The target is a bacterial Pleckstrin homology domain-containing protein from Bacillota. Its site spans several strands, the neighbouring loops and part of a helix. The binder is a nanobody (VHH) of 113 residues, numbered sequentially along the chain rather than by an antibody scheme.

Target sequence: MIDFKDSRFIITDKKSNTNVHKNIQAMLNDEERVVEFYVSEKFPVPSEILFTTKRIIICTYEDPELPIFSFLPYSKFIAFSVKNFNQDELENELELYSYYINKMSFEFPGRYDLSLIAKLIGNAIG

Starting binder sequence: EVQLVESGGGVVQPGGSLRLSCVASRITFPLYLMAWYRQTPGNQRDWLATITFYDIAFYADSVKGRFTVSRDNAKNTVYLQMNSLRPEDTALYYCRDLDDGYWGQGTLVTVSS

Modelled complex:
């Protein structure tokens, strides 16, 4: 599946961005680094979601034997919004807007601080 | 060349539990995707579960809620915890390296009524 139109990913876990498997490392550009690494266990499909210095890489498991990697450059979005609470009882949220996708959203447990990824996306969009 | 060795199979009564292990050797890095399959005589191998290097797990509907896949990357080992076993779970169980397509030799599970 590659259709991200009006999509919503519910983040359930965060992984180390310094223990990135060689298979993922091989897909990065020369100076590109993984900054944040998240997991969505169920919704909309099980996914590994990487925010790099340049783009979002989403590994989706609609077919658990054959994952699909999608590459979403920050520079191709036209706007974004961030809800960044500092409490476990509230969800944090990132929304990205483009003409093609309309809206793509990521919902995070409130304990996850979105400041770094907001800075990366803001620098790329302007 | 990856070598996969399954273990932990045996004979168990219905409702019982077993834990299978799959040890990967002859590798330079832990494998990214590992899966469990099973095969009954005269049938193709059925996919049961997949686990990623990052511990995301997937299950076939037939085993969801009864089977749990897990992994220990430091030991290059993948596990299949099988609970509430039924006679129809009787099969030869294989682990598979989904990165390169290699199979183990299988471990037999028999659920006797």
């Amino acid at each position: 599946m590659i259709d991200f139109k009006d999509s919503r990913f519910i983040i359930t876990d965060k992984k180390s961005n310094t223990n990135v498997h060689k298979n993922i490392q091989a897909m990065l550009n020369d100076e590109e680094r993984v900054v944040e690494f998240y997991v969505s266990e169920k919704f909309p499909v099980p996914s590994e979601i990487l925010f790099t210095t340049k783009r979002i890489i989403i590994c989706t498991y609609e077919d658990p034997e054959l994952p699909i990697f999608s590459f979403l450059p920050y520079s191709k979005f036209i706007a974004f919004s961030v809800k960044n609470f500092n409490q476990d009882e509230l969800e944090n949220e990132l929304e990205l807007y483009s003409y093609y996708i309309n809206k793509m959203s990521f919902e995070f447990p409130g304990r996850y601080d979105l400041s770094l990824i907001a800075k990366l996306i803001g620098n790329a969009i302007g | 060349e990856v070598q996969l060795v399954e273990s932990g199979g045996g004979v168990v009564q219905p409702g019982g539990s077993l834990r299978l292990s799959c040890v990967a050797s002859r590798i330079t890095f832990p494998l990214y995707l590992m899966a469990w399959y099973r095969q009954t005589p005269g049938n193709q191998r059925d996919w049961l579960a997949t686990i990623t290097f990052y511990d995301i797990a997937f299950y076939a509907d037939s085993v969801k809620g009864r089977f749990t896949v897990s992994r220990d990357n430091a030991k290059n080992t993948v596990y299949l915890q099988m609970n509430s076993l039924r006679p129809e779970d009787t099969a030869l169980y294989y682990c598979r390296d989904l990165d390169d397509g290699y199979w183990g030799q299988g471990t037999l599970v028999t659920v006797s009524s």

Structures and binding changes alike come from a computational model of the interface, not from measurement. Each trial edits the binder and is compared with the baseline, the best design up to that point.

The first trial changes Y to V at position 54, in CDR2. The tyrosine lies against the target's K15, H21, I24 and F37 and forms hydrogen bonds with K15, N19 and H21. Introducing valine greatly decreases predicted affinity. The model cannot place this variant reliably; valine is probably too short to span the surface that tyrosine covers.

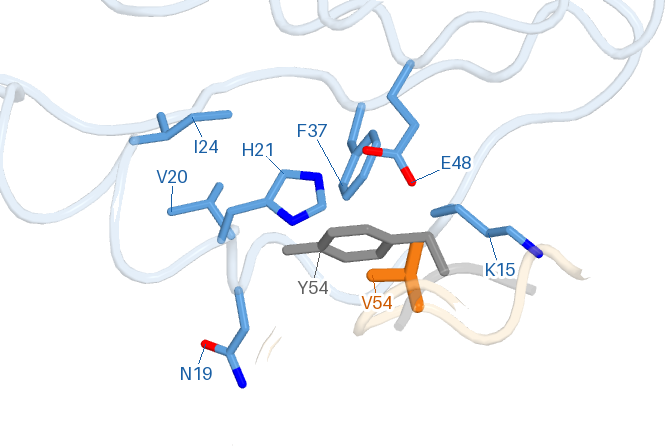
Y to V at position 54 near target K15, H21 and F37, with the old side chain gray, the new one orange and target residues blue. In every panel, a dashed line is a polar contact in that particular model; the discussion ignores those that don't recur across predictions.

Next comes T to K at position 52, also in CDR2, where threonine hydrogen-bonds to the target's E48 and touches Y61. If lysine is introduced, the predicted verdict is severe impairment. No dependable complex emerges. Although lysine could in principle pair with E48, it likely cannot replace a short hydroxyl-bearing side chain here.

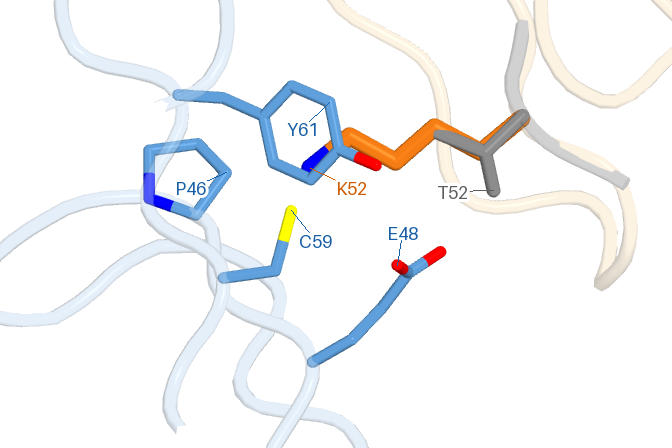
T to K at position 52, laid onto the baseline pose, with target E48 and Y61.

Another trial takes Y to W at position 54, replacing the ring beside target K15 and F37. The variant is predicted to bind much less strongly. Its placement is uncertain, but the larger indole may be too bulky for the space.

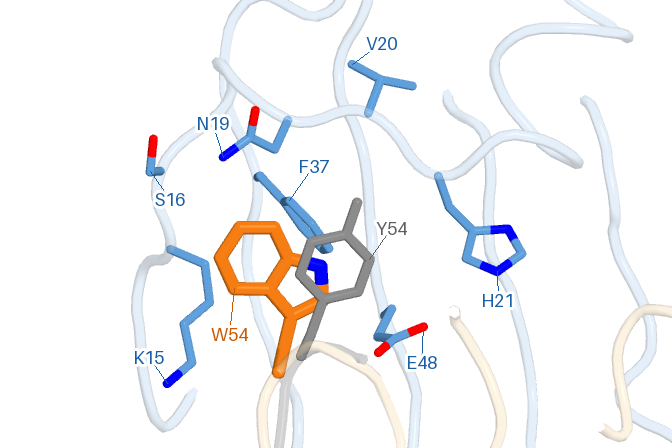
Y to W at position 54, with target K15, N19 and F37.

In CDR3, the edit is L to K at position 98, where leucine rests against the target's E65. The lysine is expected to leave the binder less able to bind. No trustworthy pose results, so there is no sign of the salt bridge that a nearby glutamate might suggest.

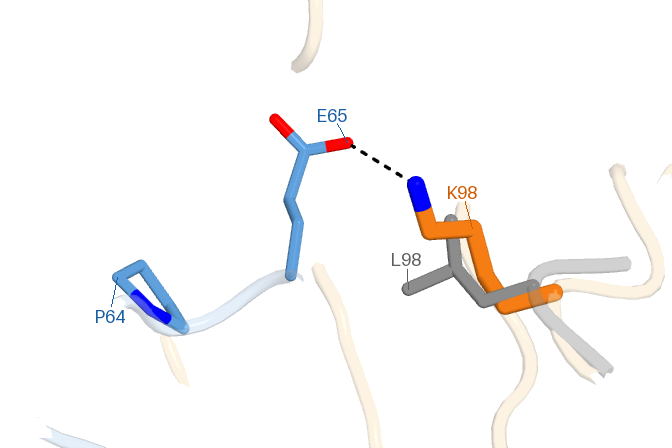
L to K at position 98, with target P64 and E65.

T to I at position 52 swaps the threonine that bonds to target E48 for a purely nonpolar residue. Once isoleucine is introduced, the binder is expected to become far weaker. The model settles on no clear arrangement. Isoleucine keeps threonine's branching but adds bulk and lacks the hydroxyl, and either could matter.

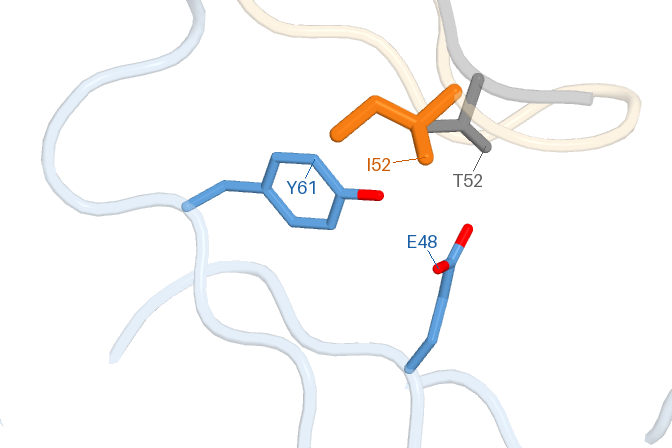
T to I at position 52, laid onto the baseline pose, with target E48 and Y61.

T to V at position 52 puts a side chain of nearly threonine's size against target E48 and Y61. Introducing valine sharply decreases computed affinity. The pose is again unresolved. Since shape hardly changes, the lost hydrogen bond to E48 is the likeliest cause, which also fits the lysine and isoleucine results.

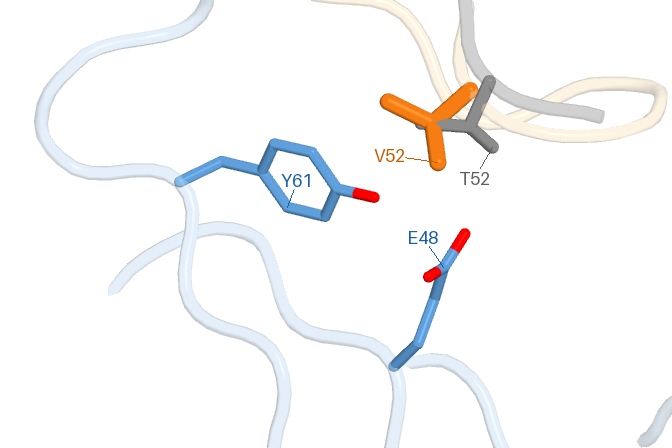
T to V at position 52, laid onto the baseline pose, with target E48 and Y61.

Further along CDR2 is I to L at position 56, where isoleucine touches the target's V39 and E48. With leucine, the predicted verdict is a large improvement. Leucine keeps V39 and trades E48 for E41 and Y61. The two residues are isomers, so moving the branch away from the backbone presumably gives a better fit. This variant becomes the baseline.

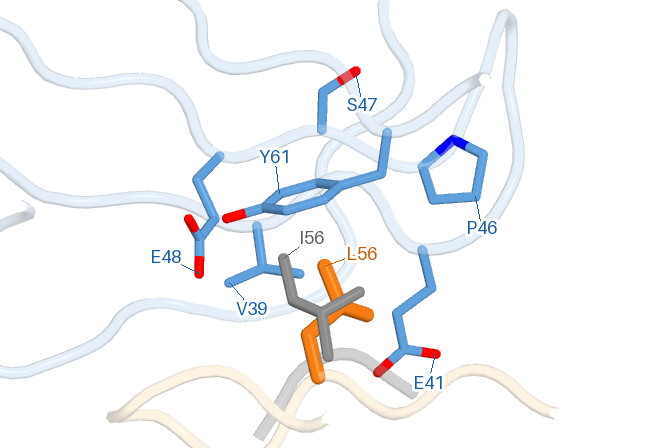
I to L at position 56, with target V39, E41, E48 and Y61.

F to Y at position 58 adds a hydroxyl to a CDR2 ring that sits against target P46, Y61 and P64. This variant is expected to bind far less strongly. It cannot be positioned with confidence; the hydroxyl may crowd this largely nonpolar patch or be buried without a partner.

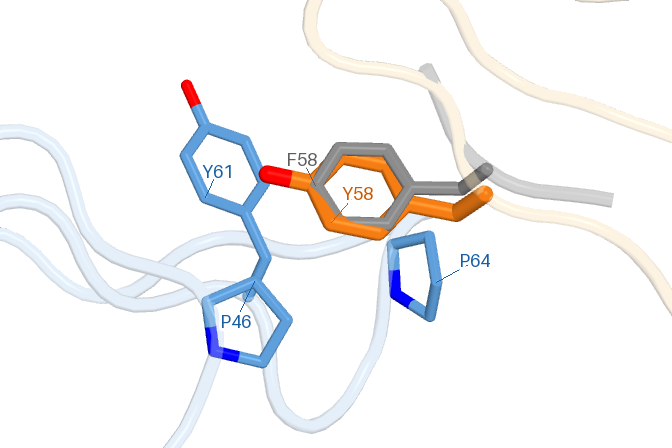
F to Y at position 58, with target P46, Y61 and P64.

L to Y at position 56 replaces the leucine touching target V39, E41 and Y61. Tyrosine is predicted to leave the binder much less able to bind. With no reliable structure the cause is unclear, though a long, rigid ring may not fit where leucine does.

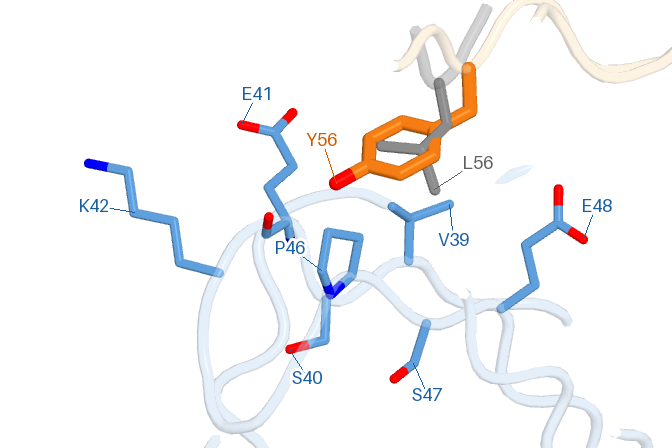
L to Y at position 56, with target V39, E41 and P46.

The next edit is Y to M at position 54. In the current baseline, tyrosine touches target K15, N19 and F37 and hydrogen-bonds to the N19 backbone. Once methionine is introduced, the model predicts a tighter binder. Methionine keeps K15 and F37, reaches Y38 and E48, and bonds to E48 through its own backbone. The binder's F53 leaves target N19 and gains I24 and E48, while binder Y32 gains K22 and loses its hydrogen bond to E48. A long, flexible side chain seems to let the loop settle differently against the strands. The edit joins L56 in the baseline.

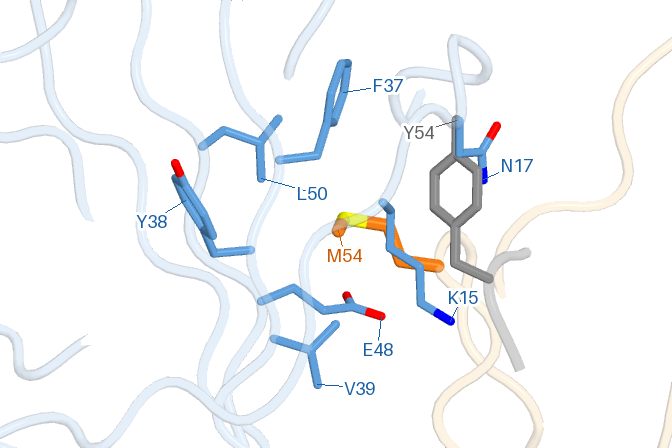
Y to M at position 54, with target K15, F37, Y38 and E48.

L to F at position 98 enlarges the residue next to target E65. Introducing phenylalanine strongly decreases predicted affinity. The model finds no convincing complex. As with lysine, leucine's compact shape may be what is missed, but the contacts do not settle it.

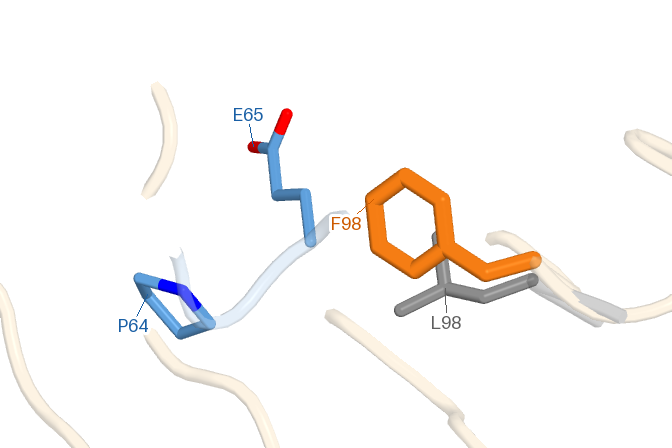
L to F at position 98, with target P64 and E65.

M to F at position 54 replaces the methionine contacting target K15, F37, Y38 and E48. If phenylalanine is introduced, the computed verdict is heavy impairment. The ring touches K15, N17, N19 and F37, and the backbone hydrogen bond switches from E48 to K15. Binder F53 loses target H21 and I24. A rigid ring apparently cannot follow methionine's path, even without tyrosine's hydroxyl.

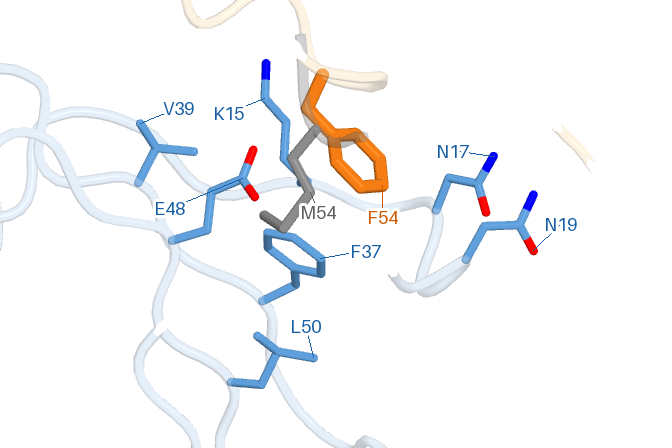
M to F at position 54, with target K15, N17, N19 and F37.

F to L at position 58 puts an aliphatic side chain where the ring meets target P46, Y61 and P64. The variant is predicted to bind more strongly. Leucine keeps all three partners. Binder M54 gains target L50, while binder T50 no longer lies against P64. The smaller residue may let CDR2 seat more comfortably, consistent with the larger tyrosine faring poorly. It is carried forward with M54 and L56.

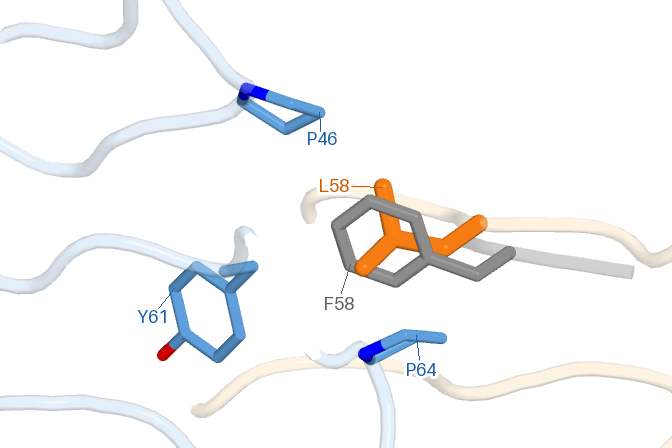
F to L at position 58, with target P46, Y61 and P64.

In CDR1, the edit is L to F at position 33, where leucine contacts target H21, Y61 and P67. Phenylalanine is expected to leave the binder less able to bind. It keeps those partners and adds F69, so the contacts alone do not explain the drop. The ring may strain an already filled space.

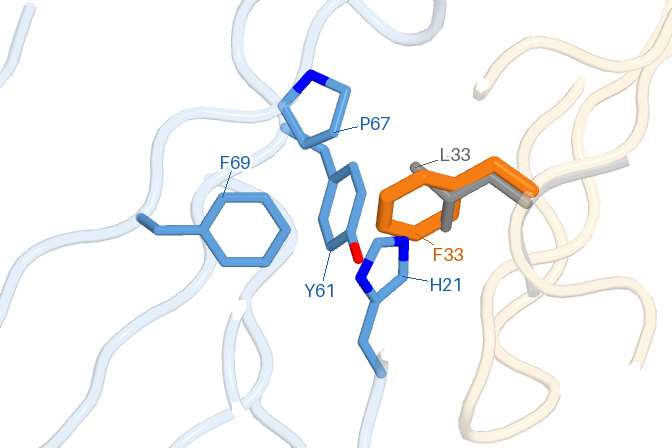
L to F at position 33, with target H21, Y61, P67 and F69.

D to E at position 99 lengthens a CDR3 residue that hydrogen-bonds to target H21 and touches K22. Once glutamate is introduced, the binder is predicted to become weaker. Both interactions persist and glutamate also leans on H21, but binder M54 loses target L50. With the charge unchanged, the extra length may nudge the binder out of position.

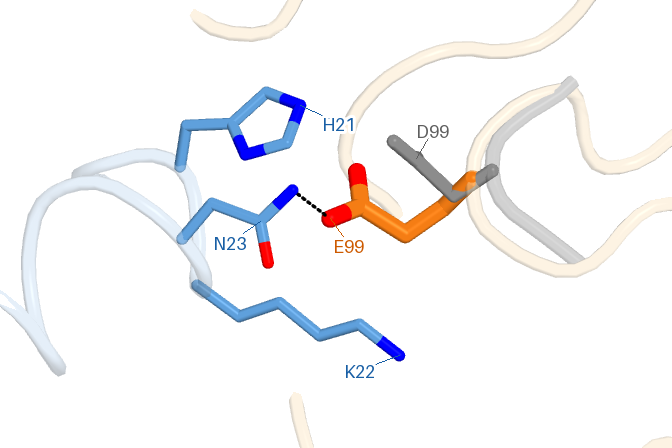
D to E at position 99, with target H21, K22 and N23.

L to I at position 33 moves the branch of the side chain facing target H21, Y61 and P67. Introducing isoleucine leaves predicted affinity about unchanged. It meets the same residues, although binder M54 loses target L50 and binder D99 loses K22. Size seems to matter more than branching here. The baseline keeps leucine.

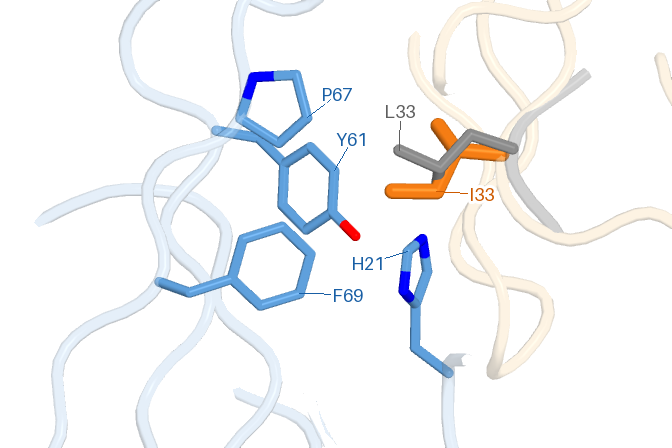
L to I at position 33, with target H21, Y61 and P67.

M to Y at position 54 restores the starting residue where methionine now touches target K15, T18, F37, Y38, E48 and L50. With tyrosine, the modelled verdict is major impairment. It returns to K15, N19 and F37, and binder F53 loses target I24 and E48. This largely reverses the earlier rearrangement, suggesting that methionine is what supports it.

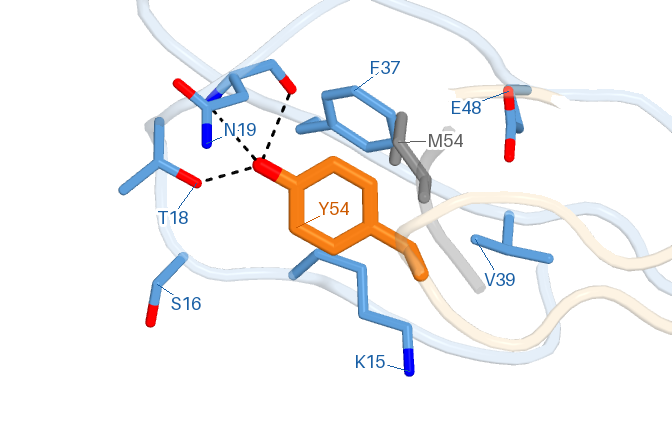
M to Y at position 54, with target K15, N19 and F37.

M to N at position 54 puts a short polar residue in place of the methionine reaching target F37, Y38, E48 and L50. The variant is predicted to bind much less strongly. Asparagine touches only K15 and F37, with a backbone hydrogen bond to K15, and binder F53 loses target I24 and C59. Avoiding a ring is apparently not enough; length and nonpolar character also seem to count.

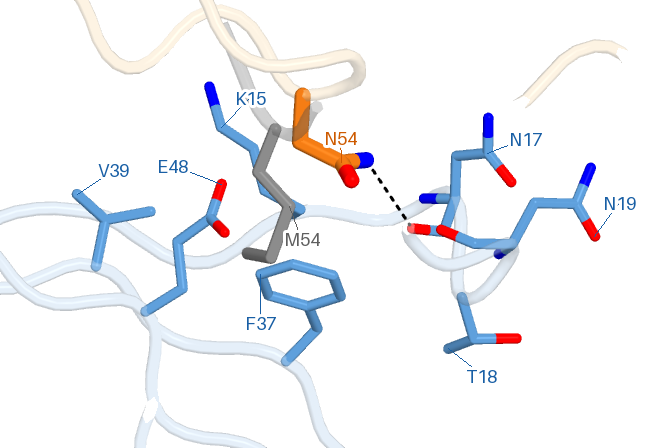
M to N at position 54, with target K15 and F37.

The best design overall carries Y to M at position 54, I to L at position 56 and F to L at position 58. Its interface is modelled with confidence, and it is predicted to bind far better than the start.

Final binder sequence: EVQLVESGGGVVQPGGSLRLSCVASRITFPLYLMAWYRQTPGNQRDWLATITFMDLALYADSVKGRFTVSRDNAKNTVYLQMNSLRPEDTALYYCRDLDDGYWGQGTLVTVSS

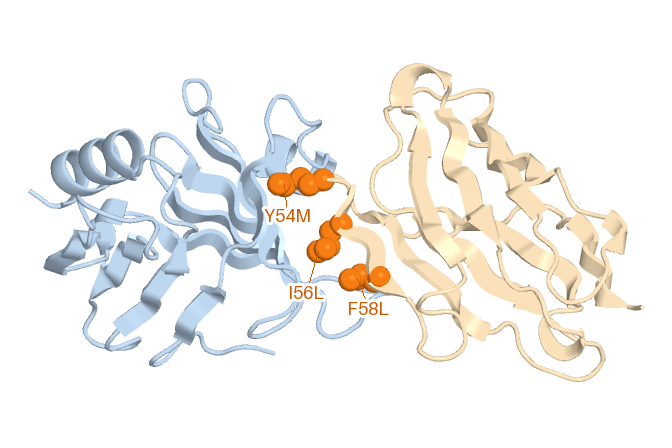
The whole final complex, with the target pale blue, the binder pale orange and side chains that differ from the start as orange spheres.

Against this target, the predictions favor a CDR2 with well-fitted aliphatic side chains beside a small polar anchor. Binder position 52 wants threonine, whose hydroxyl bonds to target E48. Position 54 wants a long, flexible, nonpolar methionine reaching target F37, Y38 and L50, rather than a ring or a short residue. Leucine suits position 56, against target V39 and Y61, and position 58, against P46, Y61 and P64.

Outside CDR2, the predictions favor leucine or isoleucine at binder position 33, leucine at 98, and aspartate over glutamate at 99. The final model also has binder Y32 and F53 against target H21, Y37 and W47 against target E65, and a salt bridge from binder D100 to target K22, though no trial tests these positions. The edits to avoid are aromatic substitutions at binder positions 33, 54, 56, 58 and 98, and lysine at 52 or 98, despite the nearby target glutamates.